# Side-chain substitutions in a minibinder for riboflavin synthase

The target is bacterial riboflavin synthase.

Target sequence: MFTGIIEDLGIVKKITNTELSVSTKLNNIKIGESIAVNGVCLTVTSYRSQVISFDLSEETLKKTNLGELKPRDEVNLERAIKVGERLGGHFLTGHIEGVGKILSIKAENETKIFEFSISEEIAKYLVSKGSIAVDGISLTIVSVNQSPITNYQSPTFTVAVIPYTLENTTLGFKKVSDSVNLEPDILAKYMESFIQTKKTKKEITLDFLKKTGYL

Starting binder: SEALERLYRVMSRRDRAALSRLLAMRASASGGEAEAIDREKEDLLERVYEKMERAEETGDFDAYADDDQ

In silico complex, binder last:
Amino acid sequence: MFTGIIEDLGIVKKITNTELSVSTKLNNIKIGESIAVNGVCLTVTSYRSQVISFDLSEETLKKTNLGELKPRDEVNLERAIKVGERLGGHFLTGHIEGVGKILSIKAENETKIFEFSISEEIAKYLVSKGSIAVDGISLTIVSVNQSPITNYQSPTFTVAVIPYTLENTTLGFKKVSDSVNLEPDILAKYMESFIQTKKTKKEITLDFLKKTGYL
Amino acid sequence: SEALERLYRVMSRRDRAALSRLLAMRASASGGEAEAIDREKEDLLERVYEKMERAEETGDFDAYADDDQ
Repeated sequence: MFTGIIEDLGIVKKITNTELSVSTKLNNIKIGESIAVNGVCLTVTSYRSQVISFDLSEETLKKTNLGELKPRDEVNLERAIKVGERLGGHFLTGHIEGVGKILSIKAENETKIFEFSISEEIAKYLVSKGSIAVDGISLTIVSVNQSPITNYQSPTFTVAVIPYTLENTTLGFKKVSDSVNLEPDILAKYMESFIQTKKTKKEITLDFLKKTGYL
Repeated sequence: SEALERLYRVMSRRDRAALSRLLAMRASASGGEAEAIDREKEDLLERVYEKMERAEETGDFDAYADDDQ
């Protein structure tokens, strides 16, 4: 599992339909270890001379922004943590559920406000003061703008990114229209599933009472 | 969702930490351990949901957020 605290900015050396190679300052990497690359959980297949290699699937290339990578691109790297270690951010699986686009970047003093487009399916898990991972970076949601039914606009959300994160992650050089990998907070997904279970039971009970004449 | 936002508002920091820890433990559990973790997660969410229902009746969502301090 991961926390969304980026450990290194790796540099892409090679990318094909089946392989990604990244140079890194990380040490003591083991073959078979899991590393998040822009939030995508990948398994190390080799590590030599400060270069990590990973196998890629066609699905990963299609479903994430890893398919857009080129040599010399920078990527966020985080090693998997052991169960029972202290969490610096929030719990992440490294399974990307969608790709968003940067709609705007606005400076507010030393902080930058990023706005992202998202799908309706991701938007339902987002709440103000909740968490989301953007390219594997644990961030706190400032606002969520749901798309009105009559407006046809995609939903959006905003985050405030502090200087430390801008200096140490890909968000420091991302531009408007750039893609980002999105992982909703697993807490939000679990709670939303729980809420839906509660609503279904209530609706079934109400429907039964109406049919029997109690309501 | 509005219901999700309301659950977040009544969840204490301790509630969030406990649920996160249970989810992390569940990822590596199997058999009877996994079932026990699933039961604990549901029990925790039932208690949080009850807090939300009480907060909806009173209009005071902030009364529950401080119980982790």

All structures here are computed, so read every effect on binding as a prediction rather than a measurement.

## S20I and Y49E

What do S20I and Y49E do to affinity for the target?

Prediction: They lower it sharply relative to the starting binder, our first reference.

Ile20 packs against the target's Phe91 and Leu187, where serine only grazed Leu187. Glu49 keeps tyrosine's contact with target Phe194 and forms a salt bridge to Lys198. However, binder Leu23 loses Phe91 and Leu187. Isoleucine may crowd it, or the aromatic ring at 49 may be missed.

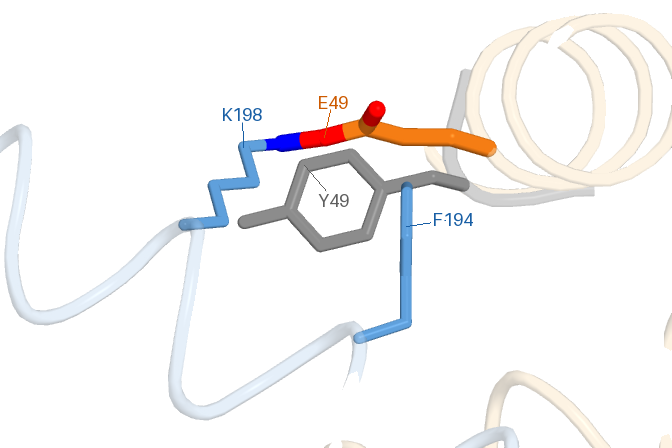
Y49E beside target Phe194 and Lys198, with the old side chain gray, the new one orange and target residues blue. Only one of the repeated predictions is pictured each time, with dashes for its possible hydrogen bonds; the discussion ignores those that don't recur across predictions.

## L4R and S20A

Would this design bind better or worse than the reference?

Prediction: Much worse.

No reliable bound structure emerges. In the first helix, binder Leu4 normally nestles among the target's Tyr125, Val127, Ala188 and Met191. A charge there seems more disruptive than trimming Ser20, though this pair cannot separate the two.

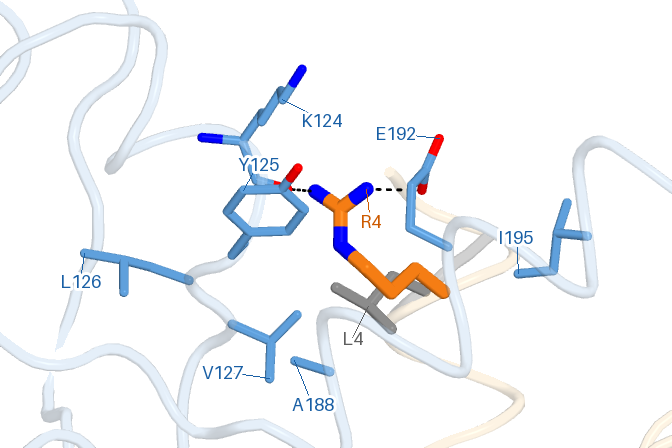
L4R with target residues including Tyr125, Val127 and Ala188.

## L19R and K41T

How do L19R and K41T rate as changes to binding?

Prediction: Very harmful, most likely.

Binder Leu19 and Lys41, on the second and third helices, both lie against target Tyr190, and Leu19 also meets Leu187. The new design has no dependable pose. Either the added charge or the shorter side chain could spoil this packing.

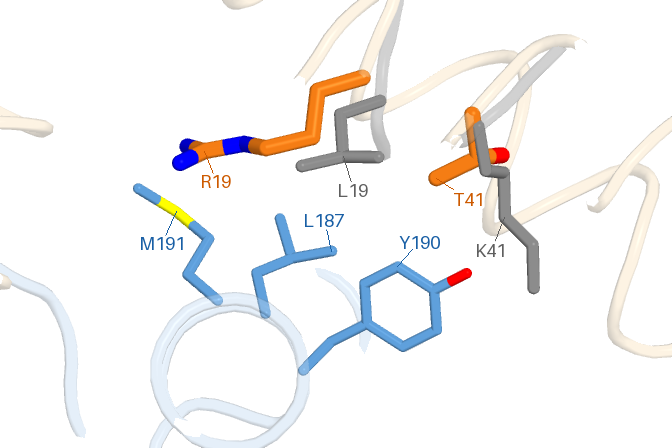
L19R and K41T with target Leu187, Tyr190 and Met191.

## Y8W and A24M

Does binding rise after Y8W and A24M?

Prediction: Yes, it rises.

Trp8 gives up tyrosine's hydrogen bond to target Asp185, keeps Val127, Gly130, Ala188 and Met191, and adds Leu187. Met24 retains alanine's contacts with target Met1 and Phe91 and reaches Leu87. Extra nonpolar coverage plausibly helps, although neither substitution can take sole credit. Both carry forward into the new reference.

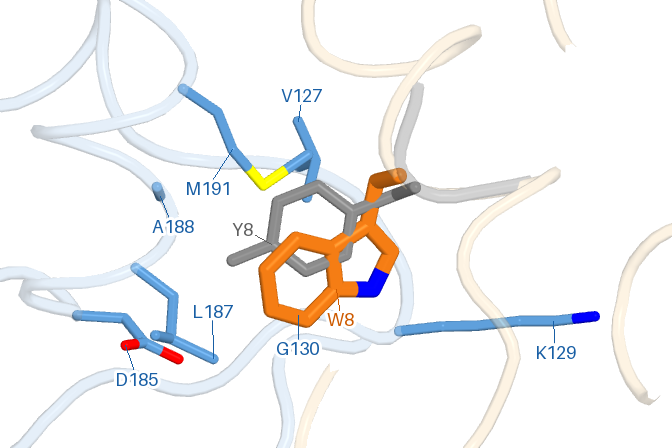
Y8W with target residues including Val127, Asp185, Leu187 and Met191.

## L4I and L45R

What do L4I and L45R do to affinity?

Prediction: They reduce it greatly.

Ile4 only skims the target pocket that leucine filled. Arg45 keeps target Phe194 but loses leucine's contact with Tyr190, and the whole binder shifts. Weakening two hydrophobic anchors at once may explain the drop.

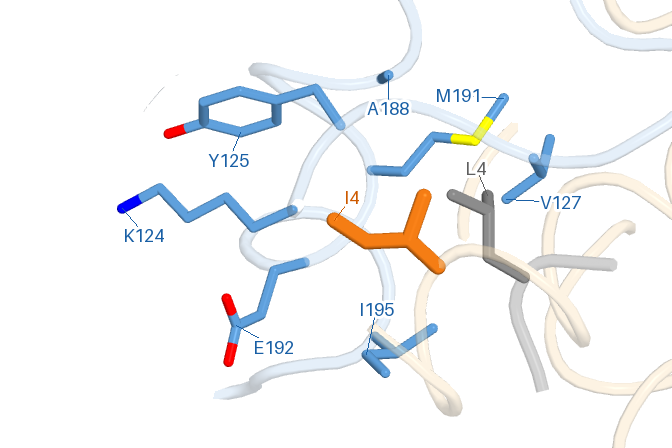
L4I with target residues including Tyr125, Val127 and Met191.

## R16L

Would R16L bind better or worse than the reference?

Prediction: Neither; about the same.

Arginine and leucine both just brush target Leu187, so this second-helix position is probably too peripheral for added hydrophobicity to pay. Arg16 stays.

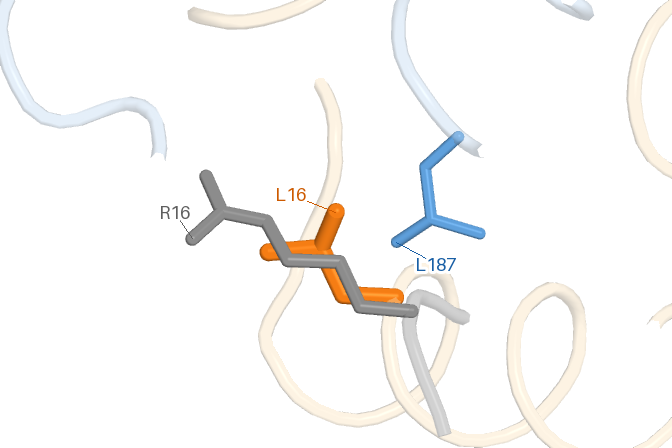
R16L beside target Leu187.

## K41M

How does K41M rate as a change to binding?

Prediction: Beneficial, most likely.

Like lysine, Met41 packs against target Tyr190. Elsewhere, binder Leu45 regains a contact with target Met191, while Trp8 loses Ala188. Methionine offers similar reach without the charge, which may suit the aromatic ring better. K41M joins Y8W and A24M in the reference.

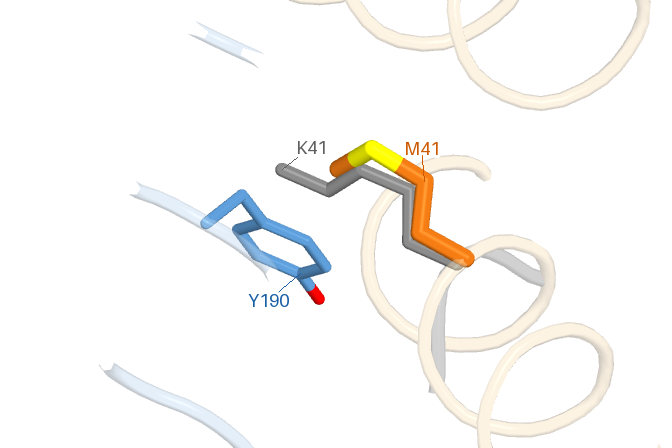
K41M beside target Tyr190.

## R13A

Does binding rise after R13A?

Prediction: No, it stays flat.

Neither arginine nor alanine makes lasting contact with the target from this spot in the second helix, so there is probably little to gain or lose. The reference is unchanged.

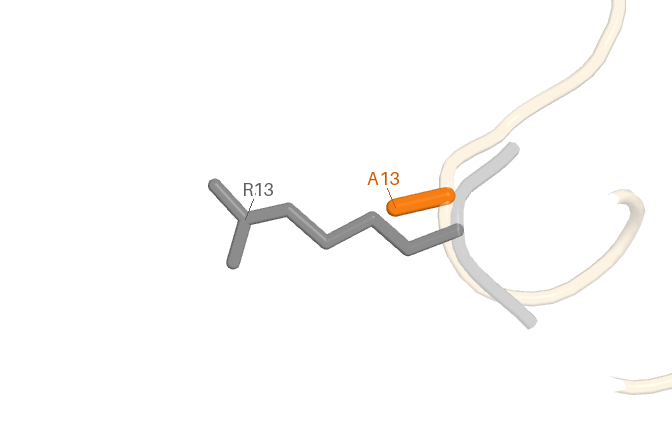
R13A, with no target residue near enough to draw.

## E42R

What does E42R do to affinity?

Prediction: It leaves it essentially unchanged.

Both side chains only graze the target's Tyr190 and Phe194 from the third helix. Tolerance of a charge reversal suggests that no important electrostatic interaction depends on this position. Glu42 stays.

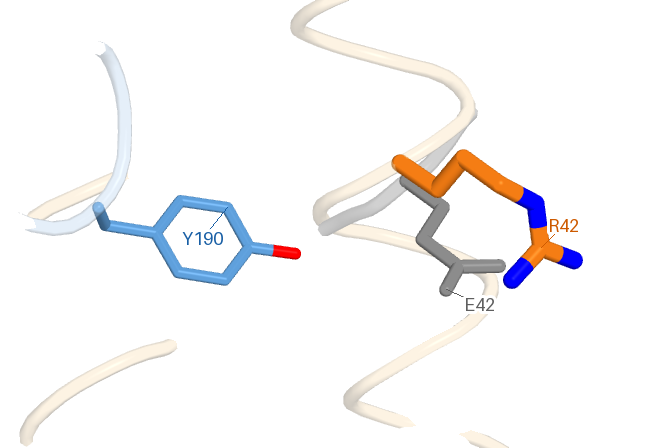
E42R beside target Tyr190.

## E56Q and D62E

Would this design bind better or worse than the reference?

Prediction: About the same.

These conservative substitutions, in the binder's third and fourth helices, have no persistent target contacts before or after. Neither is kept.

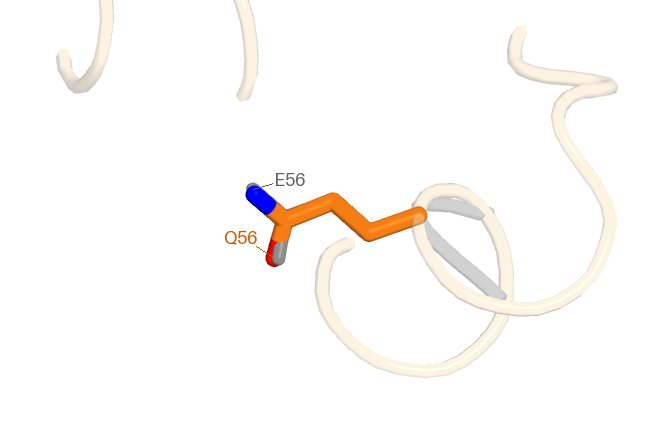
E56Q, with no target residue within drawing range.

## L4I and R21K

How do L4I and R21K rate as changes to binding?

Prediction: Harmful, most likely.

Ile4 keeps target Val127 and picks up Glu192, but loses Tyr125, Ala188, Met191 and Ile195. Binder Ser1 also loses its hydrogen bond to Glu192. Position 21 has no steady contact either way, so suspicion falls on isoleucine, whose branch near the backbone may fit the pocket poorly.

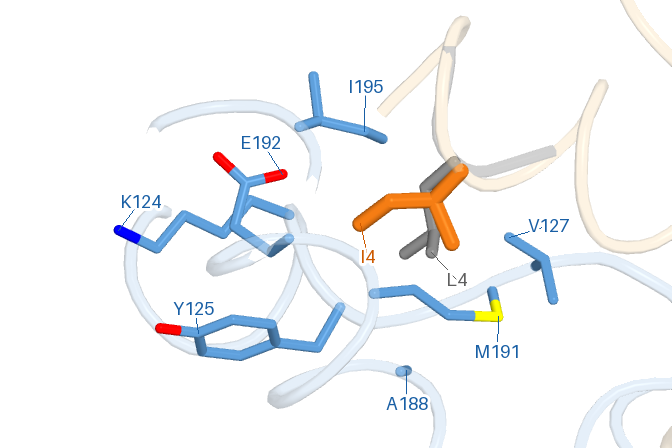
L4I with target residues including Val127, Glu192 and Ile195.

## L23E

Does binding rise after L23E?

Prediction: No, it falls steeply.

Glu23 keeps leucine's contacts with target Phe91, Ile186 and Leu187 and adds Tyr190. These neighbors offer no countercharge, so stripping water from the carboxylate is probably costly. Binder Leu19 and Leu45 also lose their contacts with Tyr190. Touching more residues need not help when the chemistry is mismatched.

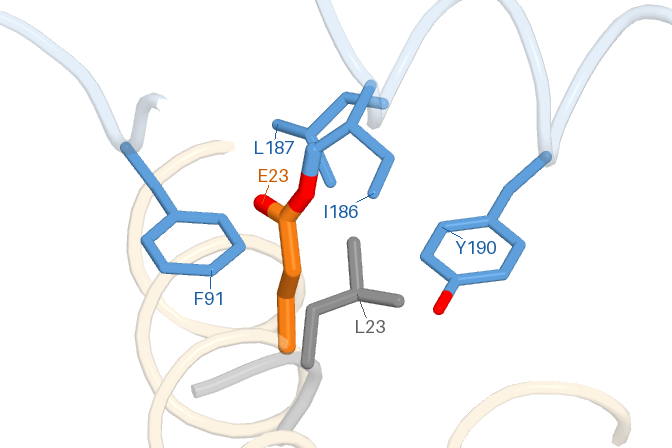
L23E with target Phe91, Ile186, Leu187 and Tyr190.

## L4Y and M24Q

What do L4Y and M24Q do to affinity?

Prediction: They lower it.

Tyr4 retains most of leucine's target contacts but trades Ile195 for Glu192. Gln24 loses methionine's contact with target Phe91, while reaching Leu87 and hydrogen bonding to the backbone of Glu85. The new polar bond may not repay the lost hydrophobic packing, though either substitution could be responsible.

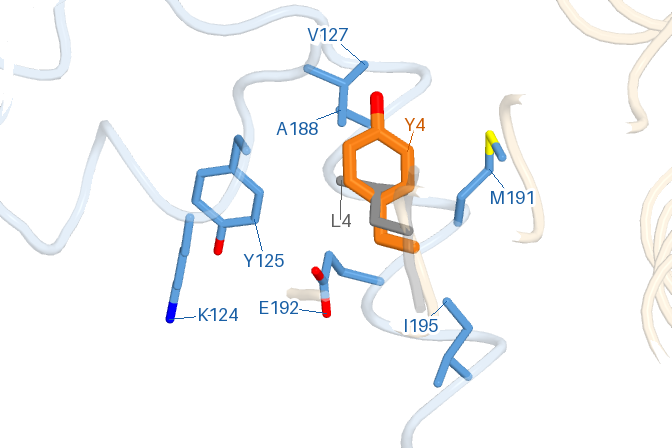
L4Y with target residues including Tyr125, Glu192 and Ile195.

## S20A

Would S20A alone bind better or worse than the reference?

Prediction: Neither; it is comparable.

Ala20 sits more snugly against target Leu187 than serine does, without an evident benefit, so Ser20 stays. Although the reference has since changed, this points to L4R as the likelier problem in their earlier pairing.

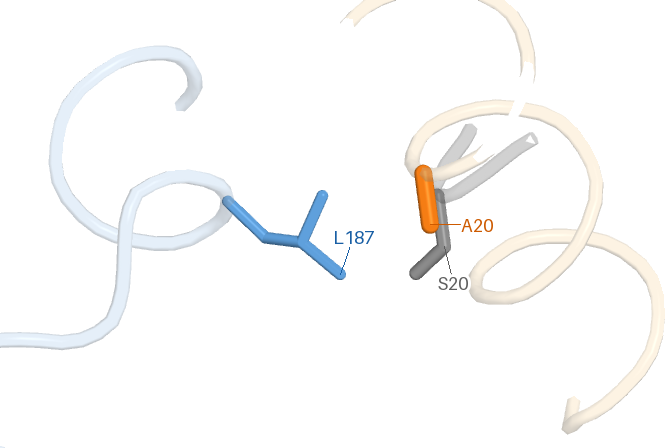
S20A beside target Leu187.

## L7Y

How does L7Y rate as a change to binding?

Prediction: Probably harmful.

In the first helix, Tyr7 meets target Met191 and Ile195, just as leucine does. However, binder Trp8 swaps Met191 for Ala188, and Leu23 loses Phe91 and Ile186. The bulkier ring may unsettle packing across the interface, so Leu7 stays.

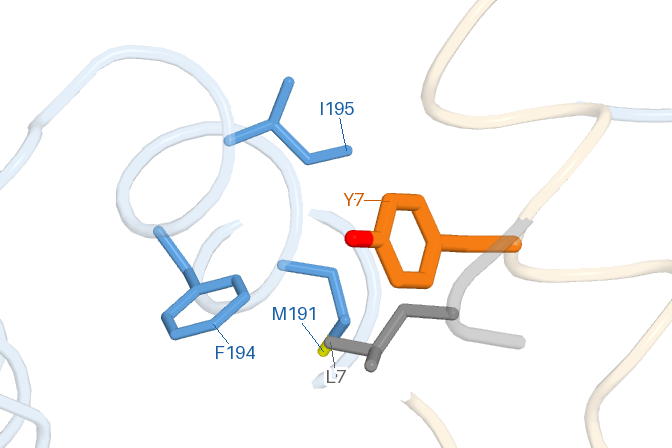
L7Y with target Met191, Phe194 and Ile195.

## L4V

Does binding rise after L4V?

Prediction: No, it falls.

Val4 holds target Val127 and Met191 and adds Glu192, but loses Tyr125, Ala188 and Ile195. Binder Trp8 gains a hydrogen bond to the target's Lys129 backbone, apparently too little to compensate. This single substitution suggests that the pocket needs leucine's shape as well as its hydrophobicity.

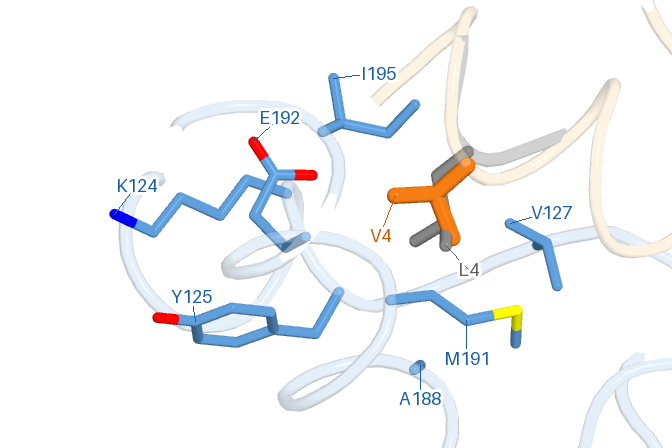
L4V with target residues including Tyr125, Val127 and Ala188.

## L4M and E46Q

What do L4M and E46Q do to affinity?

Prediction: They lower it substantially.

Met4 covers most of leucine's site but exchanges target Tyr125 for Glu192, and binder Ser1 loses its hydrogen bond to Glu192. Gln46 still packs against target Phe194, but glutamate's salt bridge to Lys198 becomes a hydrogen bond. Both poorer fit and the lost charge pair could contribute. Neither substitution is kept.

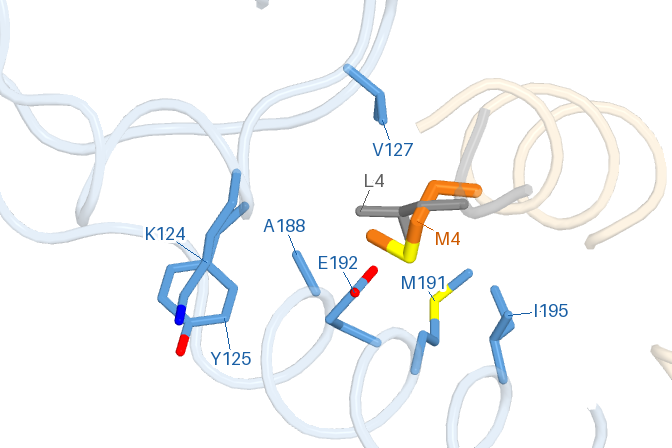
L4M with target residues including Tyr125, Met191 and Glu192.

## The resulting binder

The best design carries Y8W, A24M and K41M. It is predicted to bind better than the starting binder, with a confidently modeled interface.

Final sequence: SEALERLWRVMSRRDRAALSRLLMMRASASGGEAEAIDREMEDLLERVYEKMERAEETGDFDAYADDDQ

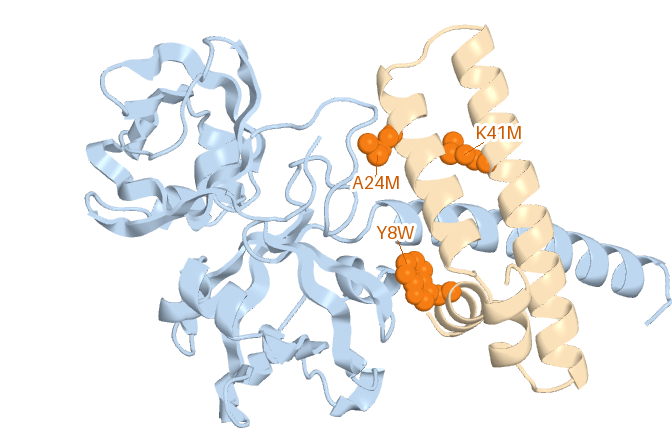
The final complex, with the target pale blue, the binder pale orange and the substituted side chains as orange spheres.

## What this target wants

The predictions favor close hydrophobic packing along the target helix running from Ile186 to Lys198 and the surfaces beside it.

On the binder's first helix, they favor Leu4 in the pocket around target Tyr125, Val127 and Ala188; every design replacing it fares worse. Leu7 suits target Met191 and Ile195 better than tyrosine does. On the second helix, binder Leu19 and Leu23 cover target Leu187, with Leu23 also reaching Phe91. Larger nonpolar residues at 8 and 24, tryptophan and methionine, are favored as a pair.

On the third helix, the models prefer uncharged Met41 against target Tyr190. Binder Leu45, Glu46 and Tyr49 surround target Phe194, with Glu46 pairing with Lys198. These three look worth preserving, though none was changed alone.

The tested substitutions at binder positions 13, 16, 42, 56 and 62 make little predicted difference, as does alanine at 20. The predictions argue against reshaping the leucine anchors at 4 and 7, and against putting charge into hydrophobic contacts, most clearly at 23.